# Substitutions in a nanobody against a Streptomyces CBS domain-containing protein

The target is a CBS domain-containing protein from Streptomyces.

Target sequence, possibly a single domain: MTPLRTQLRRTSPDEAATRASDHMTVEVALSVMAADRTGRLLVCDGDDRPTGLVTRAQLAAARAASSYTDRLRLRDVVGAAAPAC

Starting nanobody, numbered sequentially along the chain: QVQLVESGGGLVQAGGSLRLSCAASGNIYNILIMGWYRQTPGSQRELVATINYPAGYGAGNTNYVDSVKGRFTISGDNAKNTVYLQMSSLKPEDTAVYYCNLDRWGPSSGRVYEYWGQGTQVTVSS

Here is the predicted structure of the unmutated complex.
Amino acid sequence: MTPLRTQLRRTSPDEAATRASDHMTVEVALSVMAADRTGRLLVCDGDDRPTGLVTRAQLAAARAASSYTDRLRLRDVVGAAAPAC
Amino acid sequence: QVQLVESGGGLVQAGGSLRLSCAASGNIYNILIMGWYRQTPGSQRELVATINYPAGYGAGNTNYVDSVKGRFTISGDNAKNTVYLQMSSLKPEDTAVYYCNLDRWGPSSGRVYEYWGQGTQVTVSS
């Protein structure tokens, strides 16, 4: 049996991360992930600077939480607070 | 360039506790998210917990899969590029190989880089 560590992913030159605004809701982000067939979104601020990353599994878990509302945004999942440097 | 080293796995009785550690070494810049995943033989790897690292900020929010909420706690030590998983009230169904995962941002390349550790076995006996 091949250990999972031998399957470590490396940089793929053909795949840039799909970007998402930190204002995007979790609901919209899950739709974007399905449409783009990606499990990751690079979260960017209003100046298009990367501030975090969210994954499909992470957003699914957030959506399952008892505190979830359909107004939850990616910045709320990441936890960036103003002012982020 | 980036290596992840897990430790802390082992055999524990049901109801017991373990703390896993994952130390990242190498060119560790612009970490976006770290996490723990687990896999049993014949099953898909599943998310356990994540901790985000918002830019210019220490550890951000944590997220957990429902099956471990209230029992497991993910935490980080940014000064040491280390993430921990404190596991309590362990059950036999928590038996798995636990893998550390790290994604970082490459500003020159515009890409996200994904790294995984070798895994550490956790076995919970009934």
């Amino acid at each position: 049996m091949t250990p999972l560590r031998t399957q470590l992913r490396r940089t793929s030159p053909d795949e840039a991360a799909t970007r998402a605004s930190d204002h995007m809701t979790v609901e919209v982000a899950l739709s974007v992930m399905a449409a783009d067939r990606t499990g990751r979104l690079l979260v960017c601020d209003g100046d298009d600077r990367p501030t975090g990353l969210v994954t499909r599994a992470q957003l699914a878990a957030a959506r399952a939480a008892s505190s979830y509302t359909d107004r939850l945004r990616l910045r709320d999942v990441v936890g960036a607070a103003a002012p982020a440097c | 360039q980036v290596q992840l080293v897990e430790s802390g796995g082992g055999l524990v009785q049901a109801g017991g506790s373990l703390r896993l550690s994952c130390a990242a070494s190498g060119n560790i810049y612009n970490i976006l998210i770290m996490g723990w995943y687990r896999q049993t033989p014949g099953s898909q790897r599943e998310l356990v917990a994540t901790i985000n690292y918002p830019a210019g900020y220490g550890a951000g929010n944590t997220n957990y899969v429902d099956s471990v909420k209230g029992r497991f706690t993910i935490s980080g030590d940014n000064a040491k590029n280390t993430v921990y998983l404190q596991m309590s009230s362990l059950k036999p169904e928590d038996t798995a190989v636990y893998y550390c995962n790290l994604d970082r941002w490459g500003p020159s390349s515009g890409r996200v880089y994904e790294y995984w550790g070798q895994g550490t076995q956790v076995t919970v006996s009934s």

All structures and changes in binding described here are predicted rather than measured.

## Trial 1: G56L and E114Q

Together, G56L and E114Q are a predicted loss for binding relative to the starting design. Binder position 56, in CDR2, makes no steady contact before or after. In CDR3, E114 grazes target R40, and Q114 grazes target T11 and R40. The pose shifts, and binder A55 loses its backbone hydrogen bond with target T51. Either substitution could be responsible.

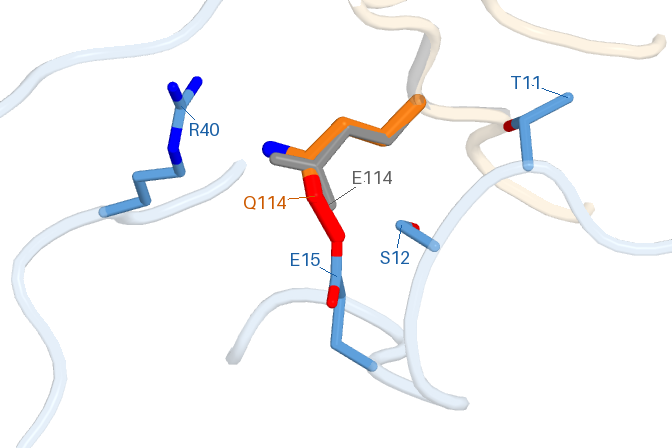
E114Q near target T11, S12, E15 and R40, with the old binder overlaid on the new pose (old side chain gray, new orange, target residues blue). Here and below, any dashes link polar atoms that lie close in one sampled model; some don't hold up in repeat predictions, and the text doesn't count them.

## Trial 2: G56S

The G56S variant is predicted to associate far less readily than the starting design, which remains the current lead. Although G56 has no steady target contact, the variant cannot be placed with confidence. Glycine allows backbone angles that other residues resist, so CDR2 may need that freedom here.

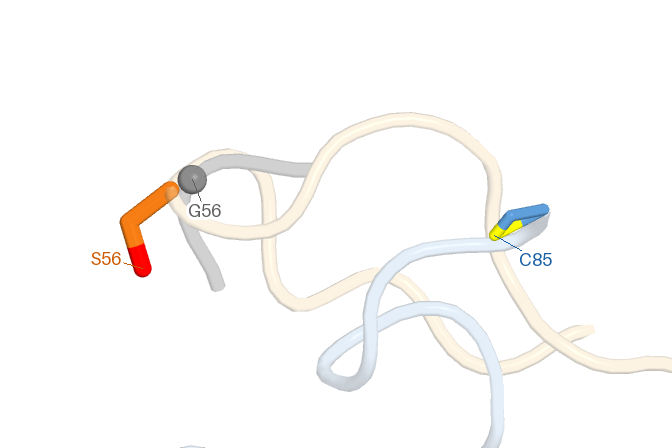
G56S, shown with target C85.

## Trial 3: I33F

Introducing I33F into CDR1 sharply lowers the binder's predicted affinity. Isoleucine rests against target L53, whereas the phenylalanine variant has no reliable pose. Both side chains are hydrophobic, which suggests that size and shape matter at this position.

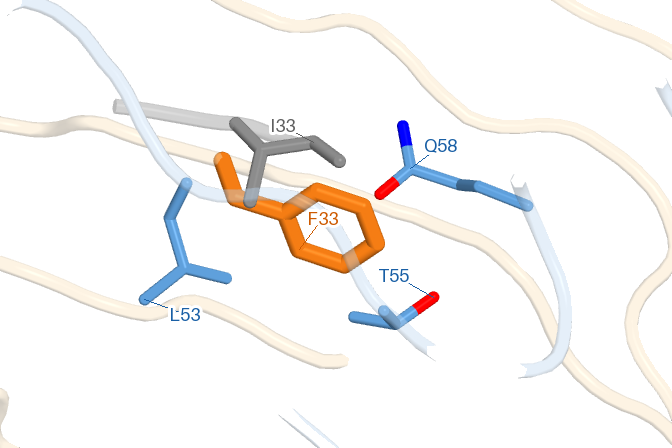
I33F beside target L53, T55 and Q58.

## Trial 4: I33M

With I33M, the binder is expected to bind more weakly than the current lead. Methionine still meets target L53. Binder T50 gains a hydrogen bond to target Q58 and binder D103 reaches target L53, but binder N52 loses its hydrogen bond to the L53 backbone. The longer side chain may unsettle that neighboring interaction.

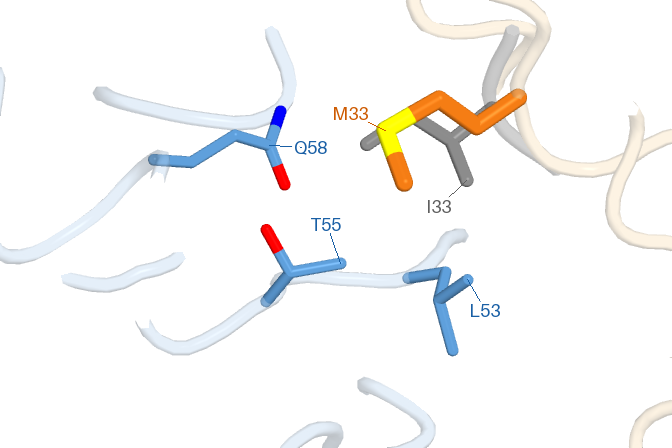
I33M with target L53, T55 and Q58.

## Trial 5: N52I and Y113Q

The variant carrying N52I and Y113Q shows greatly reduced predicted binding and no dependable pose. In the current lead, N52 of CDR2 hydrogen-bonds to target Q58 and the backbone of target L53, and lies against target V78. Y113 of CDR3 only brushes target T11. An isoleucine side chain cannot form hydrogen bonds, making N52I the likelier cause, although this pair does not isolate it.

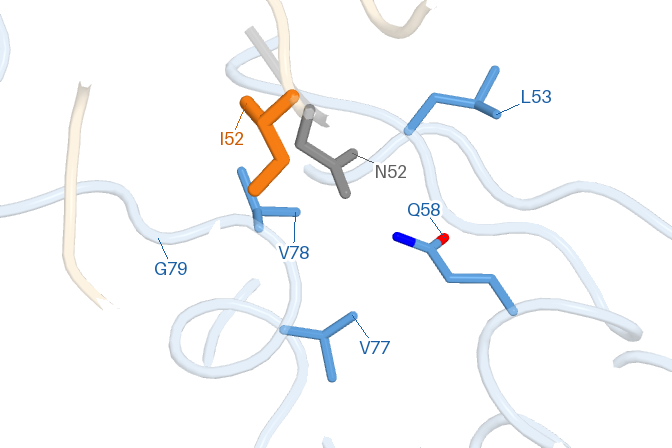
N52I overlaid on the earlier design's pose, among target L53, Q58, V77, V78 and G79.

## Trial 6: I33H

Given I33H, predicted binding drops. Histidine keeps the contact with target L53 and adds target T55. Elsewhere, binder L32 leaves target L42, and framework N61 loses its hydrogen bond to the target D76 backbone and its contact with target V77. A polar ring seems to fit here only at a cost to other parts of the interface.

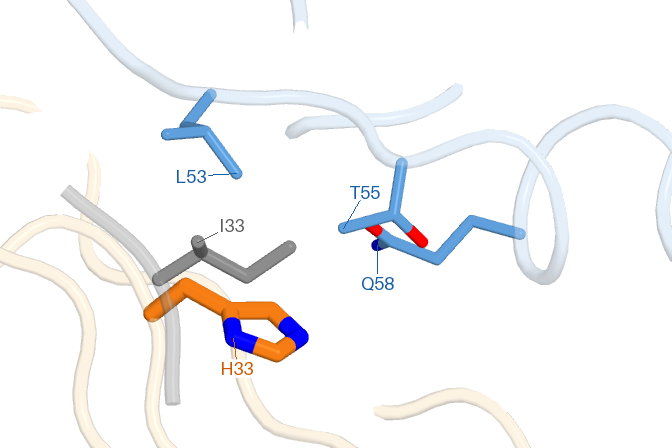
I33H next to target L53, T55 and Q58.

## Trial 7: L32T

L32T is a large predicted gain for binding, and the variant becomes the current lead. L32, in CDR1, lies against target L42, G52 and L53, yet threonine makes no steady contact. The pose shifts, and binder I31 settles onto target P50, T51 and G52. In the framework, L47 leaves target A57, while N61 loses its packing against target V77 and its backbone hydrogen bond with target V78.

The smaller side chain may let CDR1 seat more favorably. A substitution can thus help through its neighbors without itself gripping the target.

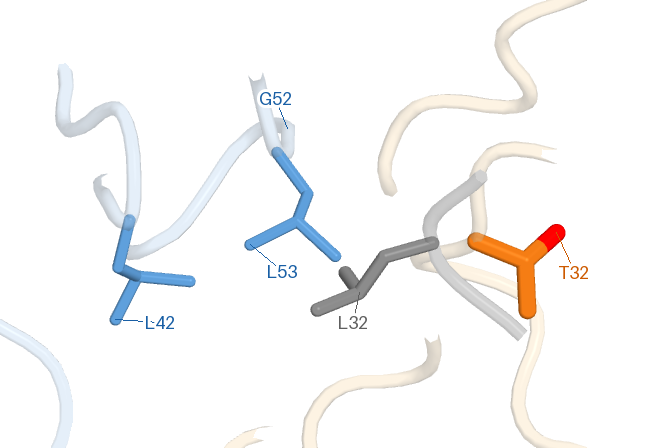
L32T with target L42, G52 and L53.

## Trial 8: N52F and D103F

With N52F and D103F added to L32T, the binder is predicted to associate far less readily than the current lead. It adopts a different pose, in which F52 lies against target R49 and T51, and the asparagine's hydrogen bonds to target L53 and Q58 are gone. In CDR3, position 103 trades target R40 for L42 and L53. The new packing apparently fails to replace the old arrangement.

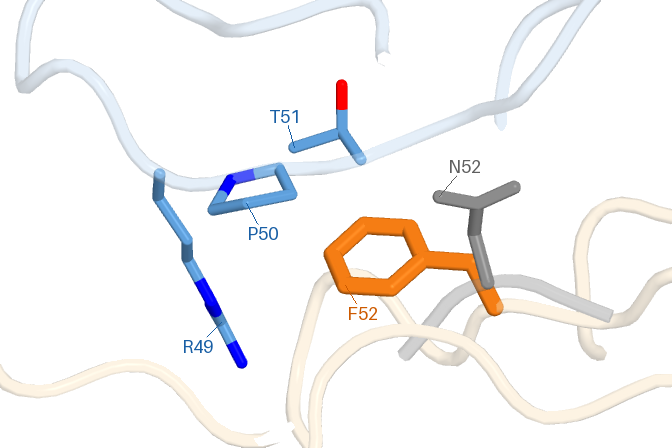
N52F near target R49, P50 and T51, with the old binder overlaid on the new pose.

## Trial 9: N52Q

Introducing N52Q lowers predicted affinity. Glutamine retains the hydrogen bonds to target L53 and Q58 and the contact with target V78, but binder T50 loses both its hydrogen bond and its packing with Q58. One extra methylene may be enough to disturb this polar network.

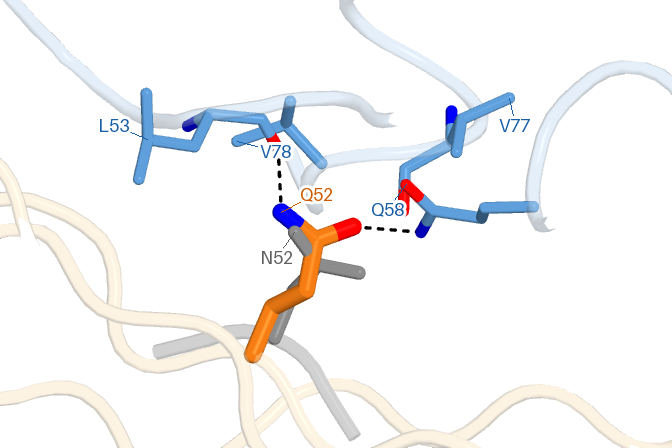
N52Q among target L53, Q58, V77 and V78.

## Trial 10: Y57R

The Y57R binder is expected to bind about as strongly as the current lead, and the substitution is not kept. Tyrosine and arginine alike only skim target A82, although framework L47 regains target A57. This CDR2 side chain appears to contribute little directly.

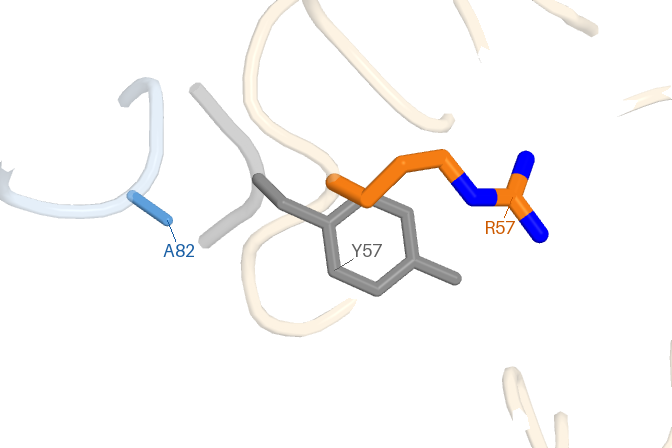
Y57R beside target A82.

## Trial 11: N52I

The N52I variant, now without Y113Q, shows greatly reduced predicted binding and cannot be confidently positioned. Isoleucine is similar in size to asparagine, but its side chain offers no hydrogen bond to target Q58 or the L53 backbone. The result supports the inference that those bonds help anchor CDR2.

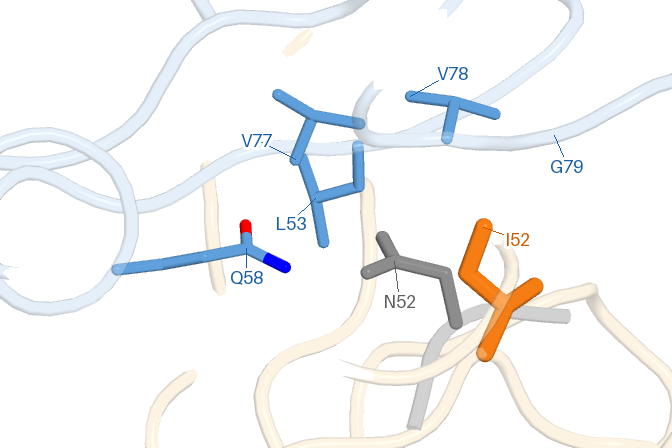
N52I superimposed on the earlier design's pose, with target L53, Q58, V77, V78 and G79.

## Trial 12: N52Y

Given N52Y, computed binding drops steeply, and no trustworthy pose emerges. Tyrosine can form hydrogen bonds, but its hydroxyl sits at the far end of a bulky ring. The site between target L53, Q58 and V78 seems to require a polar group on a short side chain.

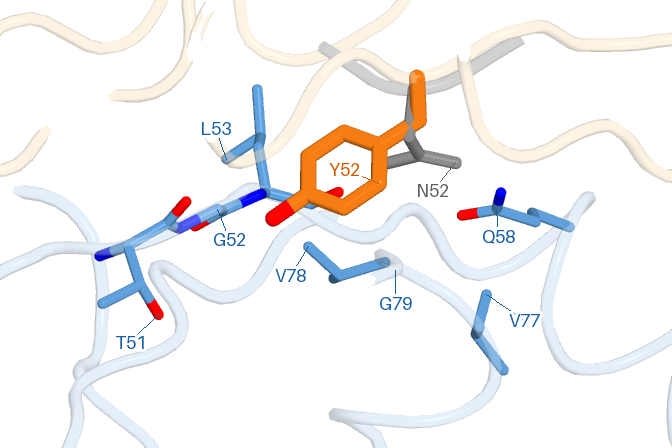
N52Y superimposed on the earlier design's pose, with target residues including L53, Q58 and V78.

## Trial 13: Y57S and Y113E

Y57S and Y113E together are a predicted gain for binding, and both join L32T in the current lead. S57 lightly touches target A80 as well as A82, which the tyrosine also skimmed. Binder position 113 has no steady contact in either form. These contacts do not explain the gain, and neither substitution can be credited alone.

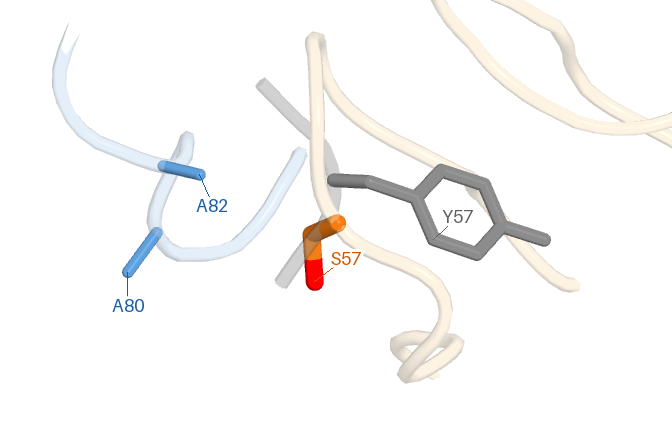
Y57S near target A80 and A82.

## Trial 14: I33Q and A55S

The variant with I33Q and A55S is predicted to associate far less readily than the current lead, and its pose is uncertain. In the lead, I33 lies against target L53, T55 and Q58, while A55 of CDR2 rests on target T51 and forms backbone hydrogen bonds with target T51 and A82. Both substitutions put polar groups where nonpolar side chains were packed, so either could be harmful.

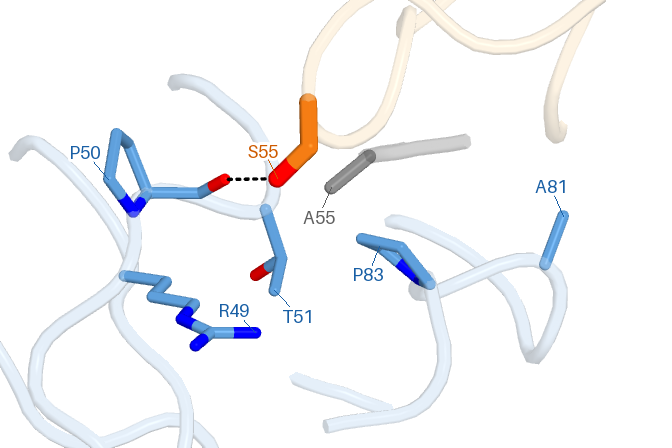
A55S with target R49, P50, T51, A81 and P83.

## Trial 15: P54Y

Introducing P54Y into CDR2 lowers predicted affinity. Proline fits against target V78, G79, A80 and A81, whereas tyrosine only grazes target T51 and A81. The compact proline ring probably suits this stretch better and may also help hold the binder loop in shape.

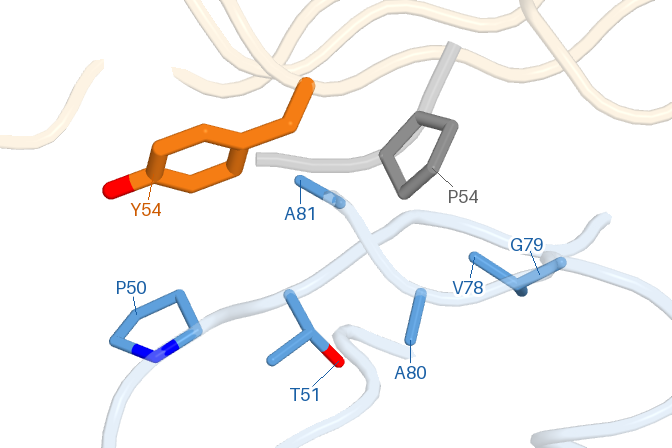
P54Y with target P50, T51 and V78 through A81.

## Trial 16: I33Q and W105L

With I33Q and W105L, the binder is expected to bind far more weakly than the current lead, and no reliable pose is found. The pair alters two hydrophobic contacts, I33 on target L53 and W105 of CDR3 on target L42. I33Q also appears in trial 14, which casts suspicion on it, but neither substitution is tested alone.

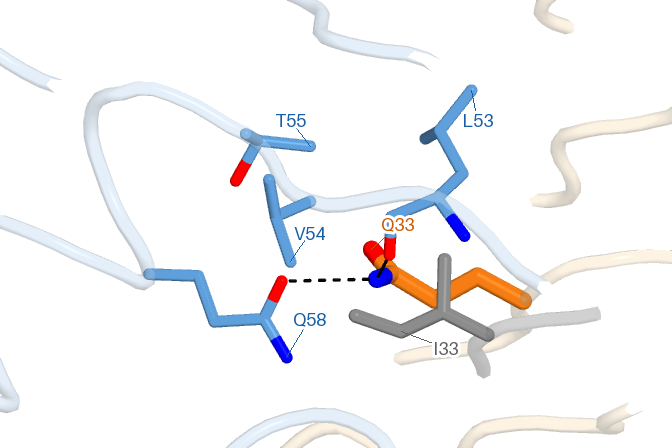
I33Q beside target L53, V54, T55 and Q58.

## Trial 17: I33L and D103N

The variant combining I33L and D103N shows greatly reduced predicted binding. Leucine keeps target L53 and T55 but loses Q58. N103 hydrogen-bonds to target R40 and rests against target L53, both of which the aspartate only brushed.

Binder L47 and N61 recover contacts with target A57 and V78, respectively, and binder Y115 reaches target L8. However, binder I31 loses target P50, T51 and G52. This partly reverses the rearrangement seen with L32T, which may explain why two conservative substitutions together cost so much.

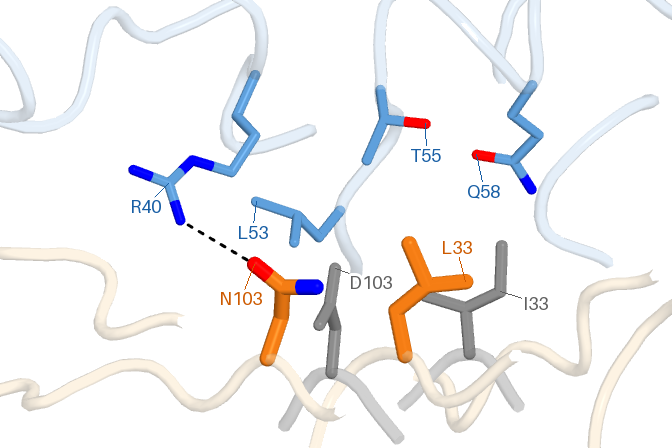
I33L and D103N with target R40, L53, T55 and Q58.

## Trial 18: T50W

Given T50W in CDR2, predicted binding drops. Tryptophan lies against target Q58 and A61 but gives up the threonine's hydrogen bond to Q58. Binder L47 gains target A57, while binder I33 loses target T55. The added bulk appears to be a poor exchange for a well-placed hydroxyl.

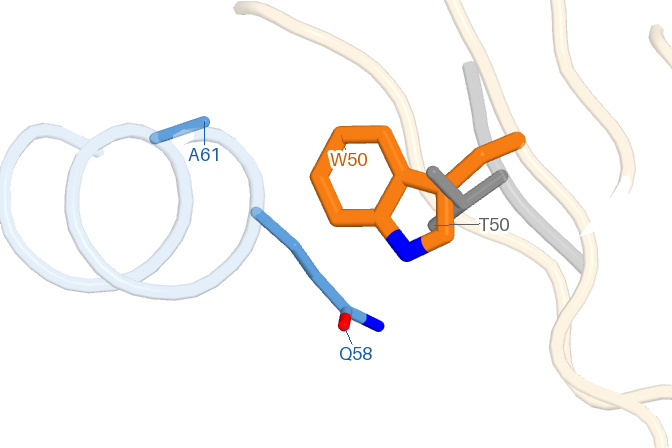
T50W next to target Q58 and A61.

## The final design and what the target favors

The best design is the lead from trial 13, carrying L32T, Y57S and Y113E. It is predicted to bind far better than the starting nanobody, and its interface is modelled with confidence.

Final sequence: QVQLVESGGGLVQAGGSLRLSCAASGNIYNITIMGWYRQTPGSQRELVATINYPAGSGAGNTNYVDSVKGRFTISGDNAKNTVYLQMSSLKPEDTAVYYCNLDRWGPSSGRVEEYWGQGTQVTVSS

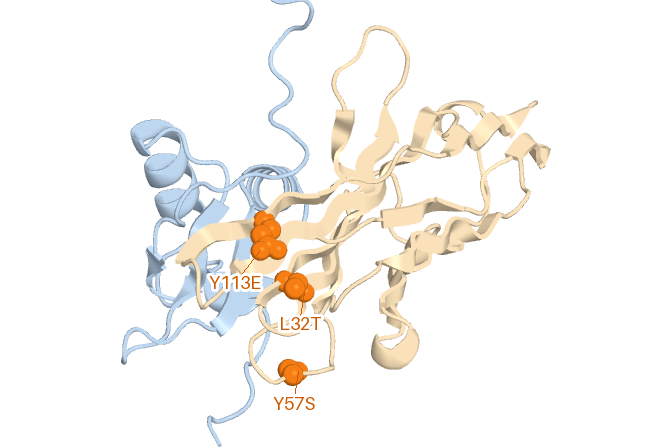
The whole final complex, with the target pale blue, the binder pale orange and the side chains of L32T, Y57S and Y113E as orange spheres.

The predictions favor a binder centered on target L53, in a strand, and target Q58, in a helix. Binder I33 packs against both, and its branched aliphatic side chain is preferred to phenylalanine, methionine or histidine. Binder N52 hydrogen-bonds to both through a short amide, and binder T50 supplies a small hydroxyl for Q58. Nearby in CDR2, the predictions favor proline at 54 against target V78 through A81, and glycine at 56. Between them, binder A55 pairs its backbone with target T51 and A82.

In CDR1, threonine is favored over leucine at 32, with hydrophobic I31 lying on target P50 through G52. CDR3 adds W105 on target L42, V112 on target R40 and L53, and a salt bridge from E114 to R40, although no trial isolates their contributions. Binder positions 57 and 113 are peripheral and accept serine and glutamate as a pair.

The predictions argue against bulky rings at binder positions 33, 50, 52 and 54, against lengthening or removing the amide at 52, and against replacing G56. They tend to favor keeping the central hydrogen bonds and the I31 packing over trading them for new contacts elsewhere.